# Nanobody design against a SAR202 methyltransferase domain

The target is the methylated-DNA-[protein]-cysteine S-methyltransferase DNA binding domain-containing protein of a SAR202 cluster bacterium.

Target sequence: MINCANKLPNTFEKIYAVVSSIPLGLVMTYSQVALYSGVTNPRLVGNALFKLNENNRNIPWQRVVNSRGRISDRSQEQMKNQKNLLESEGVCFDENDRIDLDIYGV

Starting nanobody (VHH): QVQLQESGGGLVQAGGSLRLSCAASGYTGSINTNGWYRQAPGKEREFVAAINRRGITLYADSVKGRFTISRDNAKNTVYLQMNSLKPEDTAVYYCAADTLGRGGSFYWGQGTQVTVSS

The two are predicted to dock like this:
């Protein structure tokens, strides 16, 4: 008996596909990405995006925010960079550095 | 806090239909996206269908055209209409939801068994 099972996309590839589908000027939360990716553990979304390095993949990681509409804690430089990218895409932050997810959420 | 409770599972012959319900209670206004997953014996839990706040749906390829997800906001209930059932659809079906805001999280129901006999 020969098993010809195809290799399924790994969990990170499913996450990257969902993130790549987020339209310019919109955002998703980590848990929403997990749900659309079919991933049962939302922490894997953060892990996948953290492991995203400069290579041939241009993934719009900046379009993923937390459930409060805020940029997740990371280095001050990385948080500033994410905010600048989102602002250049037309996403507005309020005086508390929150994104209105009723306006900008998928 | 959101609590999710599935109902409507059972035993059905191949080719039959079932409608699953997922009643949400608690802080239901925070729900962002609803989904259905399933887990067959010896397999990982897999995505079945989702519906967002705007009513946009997504389906796994294996159920597309046979299953329909819908939402009744007045009843805080999400449905999965399952038609043309196959033995391969046999699984525990779980509803899921993500929420927004301070306690934003990912919630699971307890699951309901669907068994499709030949």
């Amino acid at each position: 008996m020969i098993n010809c099972a195809n290799k399924l996309p790994n969990t990170f590839e499913k996450i990257y596909a969902v993130v790549s589908s987020i339209p310019l000027g919109l955002v998703m939360t980590y848990s929403q990405v997990a749900l659309y990716s079919g991933v049962t553990n939302p922490r894997l979304v953060g892990n996948a995006l953290f492991k995203l390095n400069e290579n041939n993949r241009n993934i719009p990681w900046q379009r993923v925010v937390n459930s409060r509409g805020r940029i997740s804690d990371r280095s001050q430089e990385q948080m500033k960079n994410q905010k600048n990218l989102l602002e250049s895409e037309g996403v507005c932050f309020d005086e508390n550095d929150r994104i209105d997810l009723d306006i900008y959420g998928v | 806090q959101v609590q999710l409770q599935e109902s409507g599972g059972g035993l059905v012959q191949a080719g039959g239909s079932l409608r699953l319900s997922c009643a949400a209670s608690g802080y239901t206004g925070s729900i962002n996206t609803n989904g259905w997953y399933r887990q067959a014996p010896g397999k990982e839990r897999e995505f079945v269908a989702a519906i967002n706040r705007r009513g946009i749906t997504l389906y796994a390829d294996s159920v597309k055209g046979r299953f329909t997800i819908s939402r009744d906001n007045a009843k805080n209930t999400v449905y999965l209409q399952m038609n043309s059932l196959k033995p391969e659809d046999t699984a525990v079906y779980y509803c899921a939801a993500d929420t927004l805001g301070r306690g934003g999280s990912f919630y699971w129901g307890q699951g309901t068994q669907v068994t499709v006999s030949s």

Residues are numbered sequentially along each chain, not by an antibody scheme, and all mutations are in the binder. Every structure and outcome here is a computed prediction rather than a laboratory measurement.

The site centers on a target helix bearing S31, Q32, L35 and Y36, flanked by the target's G38–T40 and S67–R68 loops and its C-terminal stretch, L101–V106. The binder's CDR1 and CDR3 meet the helix, CDR2 reaches the C-terminus, and framework aromatics cover the G38–T40 loop.

## The helix edge and the CDR3 loop

With N32L in CDR1 and N52S in CDR2, the complex is predicted to bind less tightly than the starting design. Both asparagines only graze the target. The leucine rests against target T29 and Q32, while the serine touches target V106 and hydrogen-bonds to its backbone. Binder I56 also gains contacts, but binder D98 loses its hydrogen bond to target T29 and binder F106 leaves target P42. Those losses may outweigh the gains.

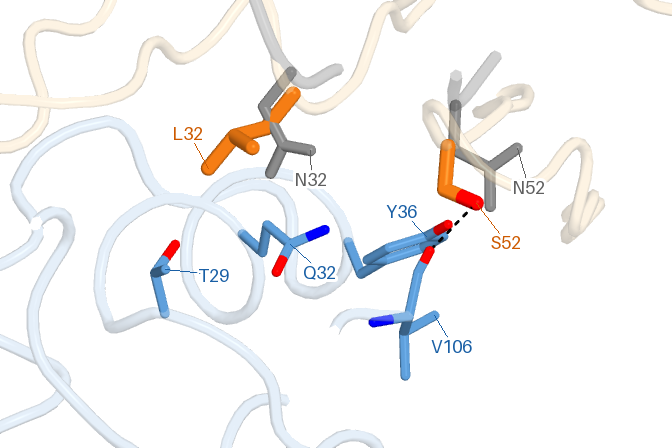
N52S and N32L near target T29, Q32, Y36 and V106, with old side chains gray, new ones orange and target residues blue. These views use one predicted model apiece and draw its polar contacts as dashes; the text counts only contacts that most of the models share.

Relative to the start, still the best design so far, I56V in CDR2 with L100R in CDR3 seems to strongly disfavor complex formation in the model. Originally, binder I56 brushes target Y36 and binder L100 lies against target L101. The variant has no reliable placement, so neither mutation can be singled out.

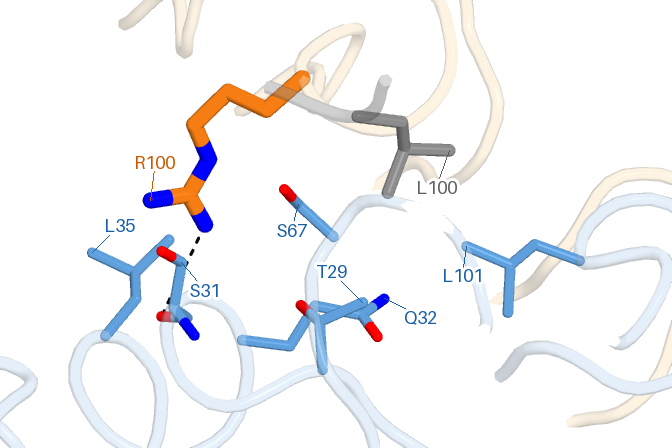
L100R with target T29, Q32, S67 and L101.

When L100R is paired with G101S and set against the start, predicted binding is far inferior. Binder G101, next to the leucine, normally hydrogen-bonds through its backbone to target S67. Changing both neighbors may disturb the loop, but there is no trustworthy structure to check.

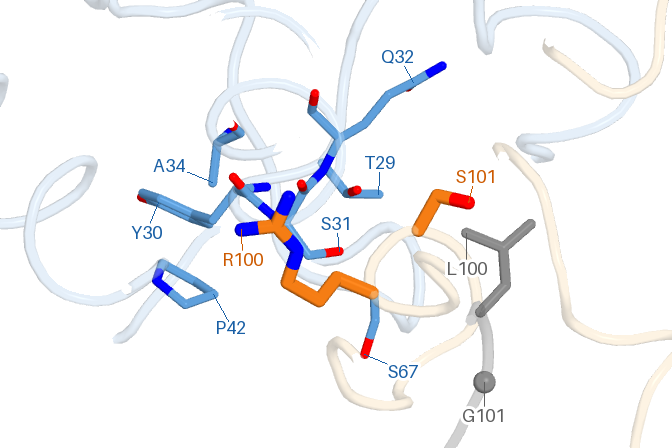
L100R and G101S laid onto the earlier design's pose, near target T29, S31, Q32 and S67.

For the N52S and G101S design, predicted binding strength stays about level with the start. Binder S52 and I56 each contact target V106 and make a backbone hydrogen bond to target Y36. Binder S101 loses the glycine's hold on target S67, though the backbone of binder L100 takes over, and binder D98 and F106 shed some contacts. Gains and losses plausibly cancel, and neither mutation is kept.

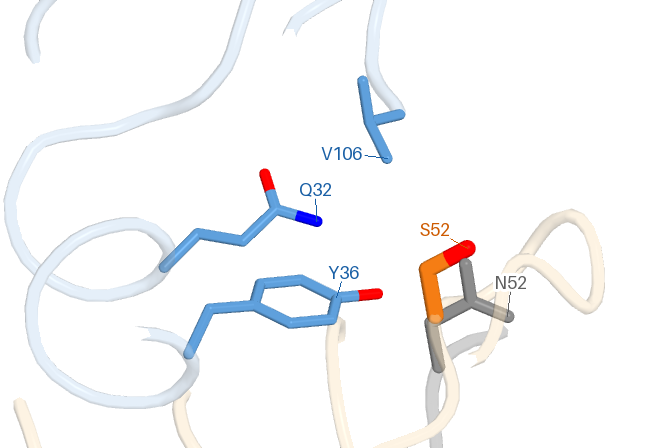
N52S beside target Q32, Y36 and V106.

## The face of the helix

N52I with D98H is dropped, as it is predicted to bind far worse than the start. Binder N52 has little contact to lose, but D98 in CDR3 hydrogen-bonds to target T29, S31 and the backbone of Q32. A carboxylate suits such a cluster of donors at the start of a helix, and histidine probably cannot copy it. The variant's pose is uncertain, and the isoleucine may contribute.

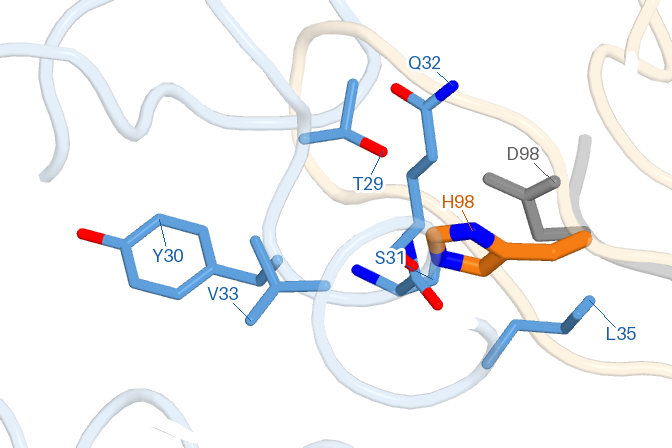
D98H laid onto the earlier design's pose, near target T29, S31 and Q32.

The complex with G35E in CDR1 and L100F is expected to be much less tight than the starting one. Binder G35 sits just within reach of target L35, where glutamate would bring bulk and charge to a greasy surface. Phenylalanine also changes the shape facing target L101. Without a dependable pose, either explanation is conjecture.

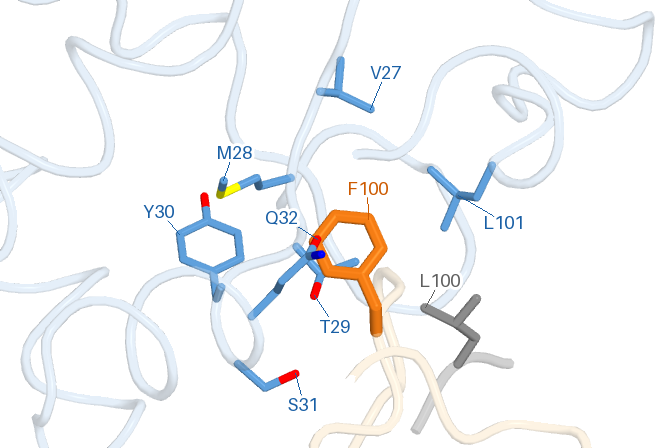
L100F laid onto the earlier design's pose, near target T29, Q32 and L101.

Relative to the start, N32L with L100P appears to heavily disfavor the modelled complex. No clear binding mode emerges. N32L has already appeared in a design that stays docked, so suspicion leans toward proline, which restricts the CDR3 backbone and replaces the side chain touching target L101.

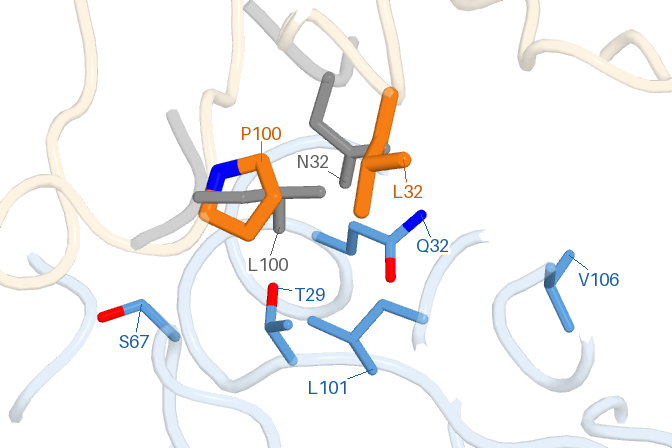
N32L and L100P with target T29, Q32, S67 and L101.

Set against the start, N32Y with A97L in CDR3 shows far inferior computed binding. Binder N32 skims target T29, Q32 and V106, and binder A97 skims target L35. Both replacements are larger and may crowd the helix, though the variant cannot be placed with confidence.

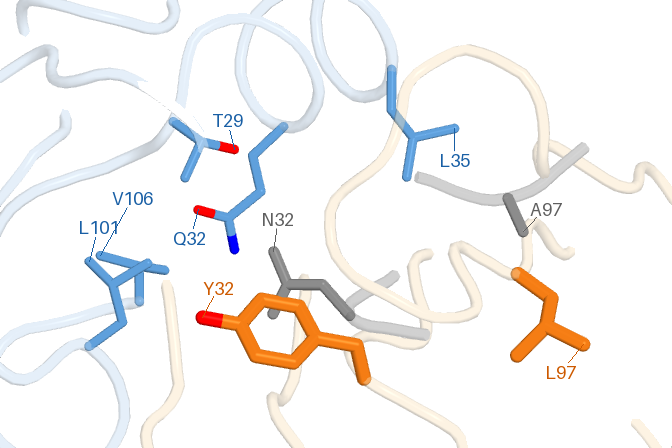
N32Y and A97L with target T29, Q32, L35 and V106.

For N32L with G101P, predicted binding strength falls sharply from the start. Proline lacks a backbone NH and much of glycine's freedom, so it could spoil the approach to target S67. The pose is too uncertain to confirm this or to clear the leucine.

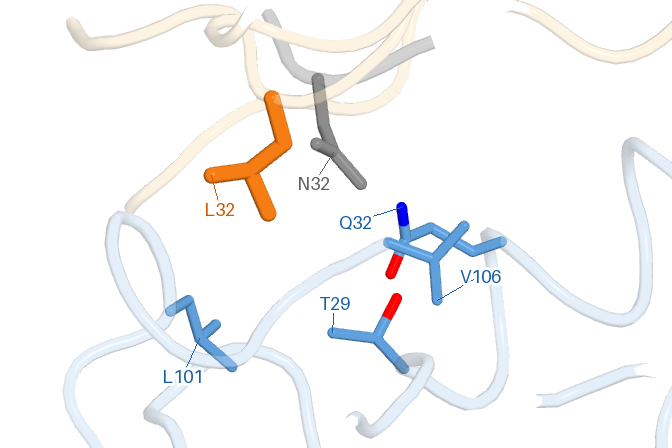
N32L with target T29, Q32, L101 and V106.

D98E with L100I is dropped, with binding predicted to be far worse than the start and no settled pose. Glutamate keeps the charge but extends it farther, perhaps overshooting target T29 and S31. Isoleucine stays hydrophobic beside target L101 but branches closer to the backbone. Chemically conservative mutations can still be geometrically costly.

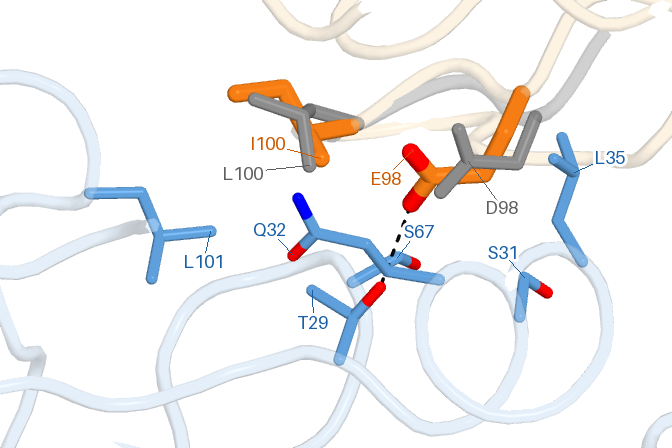
D98E and L100I with target T29, S31, Q32 and L101.

## The C-terminal stretch

With G35A and, in CDR2, R53N, the complex is predicted to bind much less tightly than the start. Binder R53 forms a salt bridge with target D102 and a hydrogen bond to the backbone of target L101. Asparagine lacks its charge and reach, while alanine adds a methyl near target L35. Either could explain why the variant finds no convincing position.

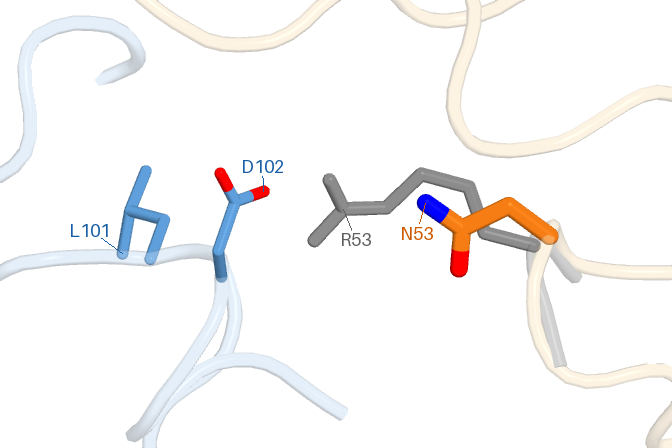
R53N laid onto the earlier design's pose, near target L101 and D102.

Relative to the start, R54M in CDR2 with R102K in CDR3 seems to greatly disfavor the predicted complex. Methionine's side chain cannot donate the hydrogen bond that binder R54 makes to the backbone of target G105. Lysine retains the positive charge that binder R102 holds close to target R68. The design may therefore lose an attraction while keeping a repulsion, but its pose is unresolved.

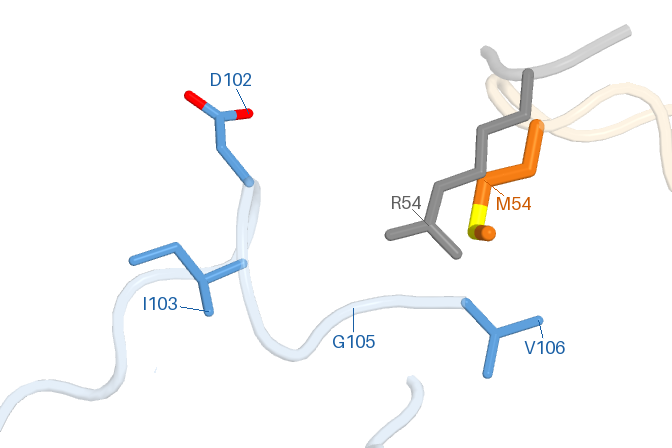
R54M with target D102, I103, G105 and V106.

When N52S with L100R is set against the start, its predicted binding is superior, making it the best design so far. Binder R100 keeps the leucine's contact with target L101, hydrogen-bonds to that residue's backbone and forms a salt bridge with target D102. Binder S52 bonds to the backbone of target V106, and binder I56 engages target Y36 and V106. Neither mutation gives a gain with its earlier partners, so context matters: the serine may seat CDR2 in a way that lets the arginine reach. Both are carried forward.

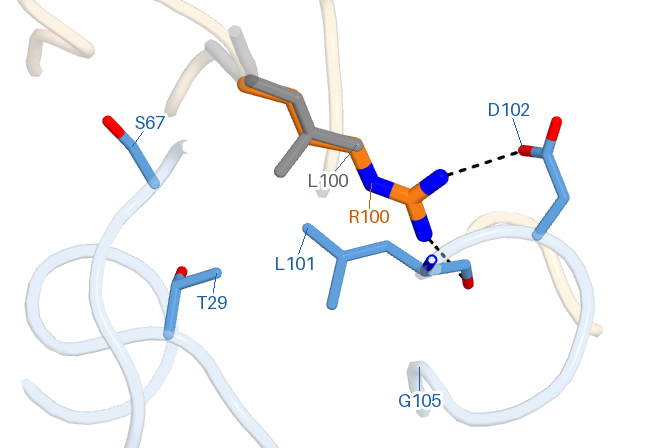
L100R with target S67, L101, D102 and G105.

## The S67 loop and the central helix

With G101S and S105D added to CDR3, predicted binding strength shrinks relative to the best design so far. Binder S101 retains a backbone hydrogen bond to target S67 but loses the glycine's backbone-to-backbone pairing. Binder position 105 has no stable contact before or after, so the contacts say nothing about its role. Neither mutation is kept.

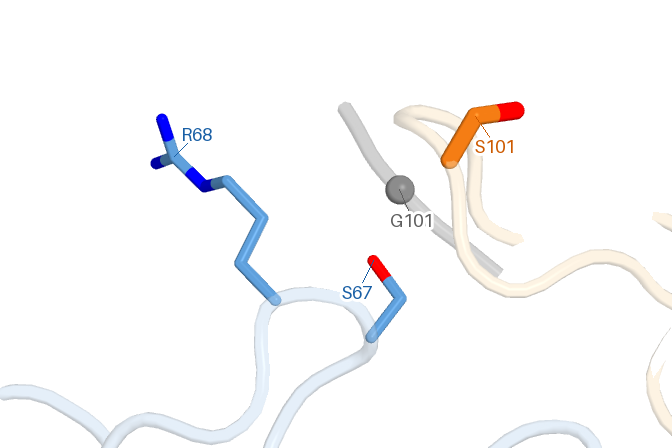
G101S with target S67 and R68.

T33S in CDR1 with R102G is a keeper, predicted to bind better than the best design so far. Serine preserves the threonine's hydrogen bond to target Q32, though it gives up contact with target L35 and Y36. Binder R102, by now only brushing target R68, becomes a glycine whose backbone hydrogen-bonds to target S67. Added flexibility and the removal of a like charge may help, but the mutations are not tested separately. Both are carried forward.

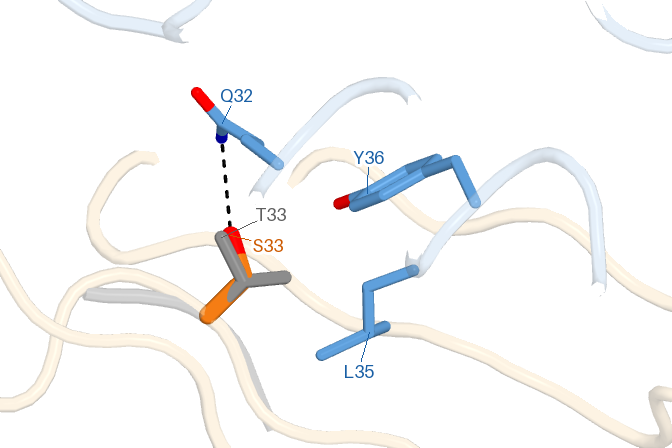
T33S with target Q32, L35 and Y36.

The complex with G35M and G102N is expected to bind far less tightly than this new best design. Methionine may crowd target L35, and asparagine may hinder the turn that brings the backbone of binder G102 to target S67. No credible pose is available to distinguish these possibilities.

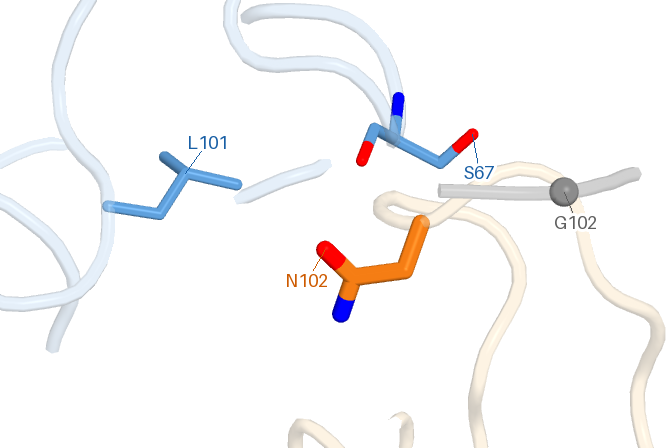
G102N laid onto the earlier design's pose, near target S67 and L101.

Relative to the best design so far, S52N with D98Y seems to strongly disfavor complex formation, and the model cannot settle on a pose. The reversion removes the serine that engages target Y36 and V106. Tyrosine puts a large ring where binder D98 fits against target S31, Q32 and L35, probably disrupting the hydrogen bonds there.

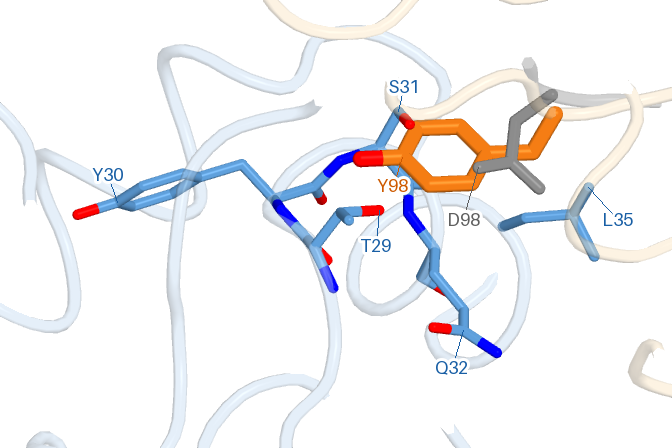
D98Y laid onto the earlier design's pose, near target S31, Q32 and L35.

## The whole interface

The best design overall carries T33S, N52S, L100R and R102G. It has a confidently modelled interface and is predicted to bind far better than the start.

Final sequence: QVQLQESGGGLVQAGGSLRLSCAASGYTGSINSNGWYRQAPGKEREFVAAISRRGITLYADSVKGRFTISRDNAKNTVYLQMNSLKPEDTAVYYCAADTRGGGGSFYWGQGTQVTVSS

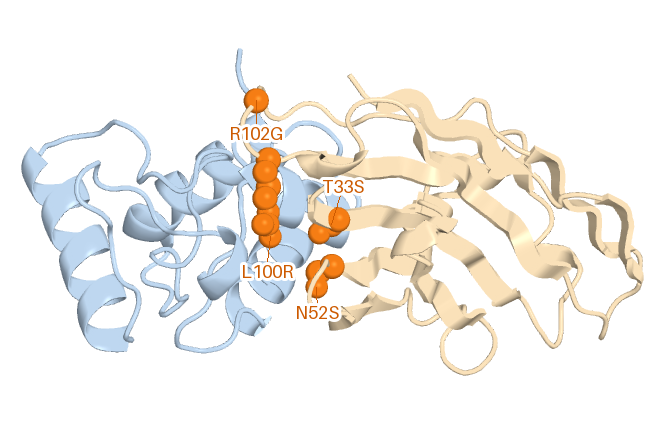
The final complex, with the target pale blue, the binder pale orange and side chains that differ from the start shown as orange spheres.

At the helix, the predictions favor short polar side chains on the binder: D98 against target S31 and Q32, with N32 and S33 also bonding to target Q32. The binder's Y37, F47, F106 and W108, never varied, provide aromatic cover from target L35 to T40.

At the target's C-terminus, they favor binder arginines: R53 and R100 for target D102, and R54 for the backbone of target I103 and G105. R100 succeeds only alongside binder S52, which joins binder I56 against target Y36 and V106. At target S67, they favor glycines at binder positions 101 and 102, bonding through the backbone.

The predictions argue against replacing binder D98, enlarging binder G35 or A97, putting proline at binder position 100 or 101, and possibly placing positive charge near target R68. Since every mutation is tested with a partner, these preferences remain inferences.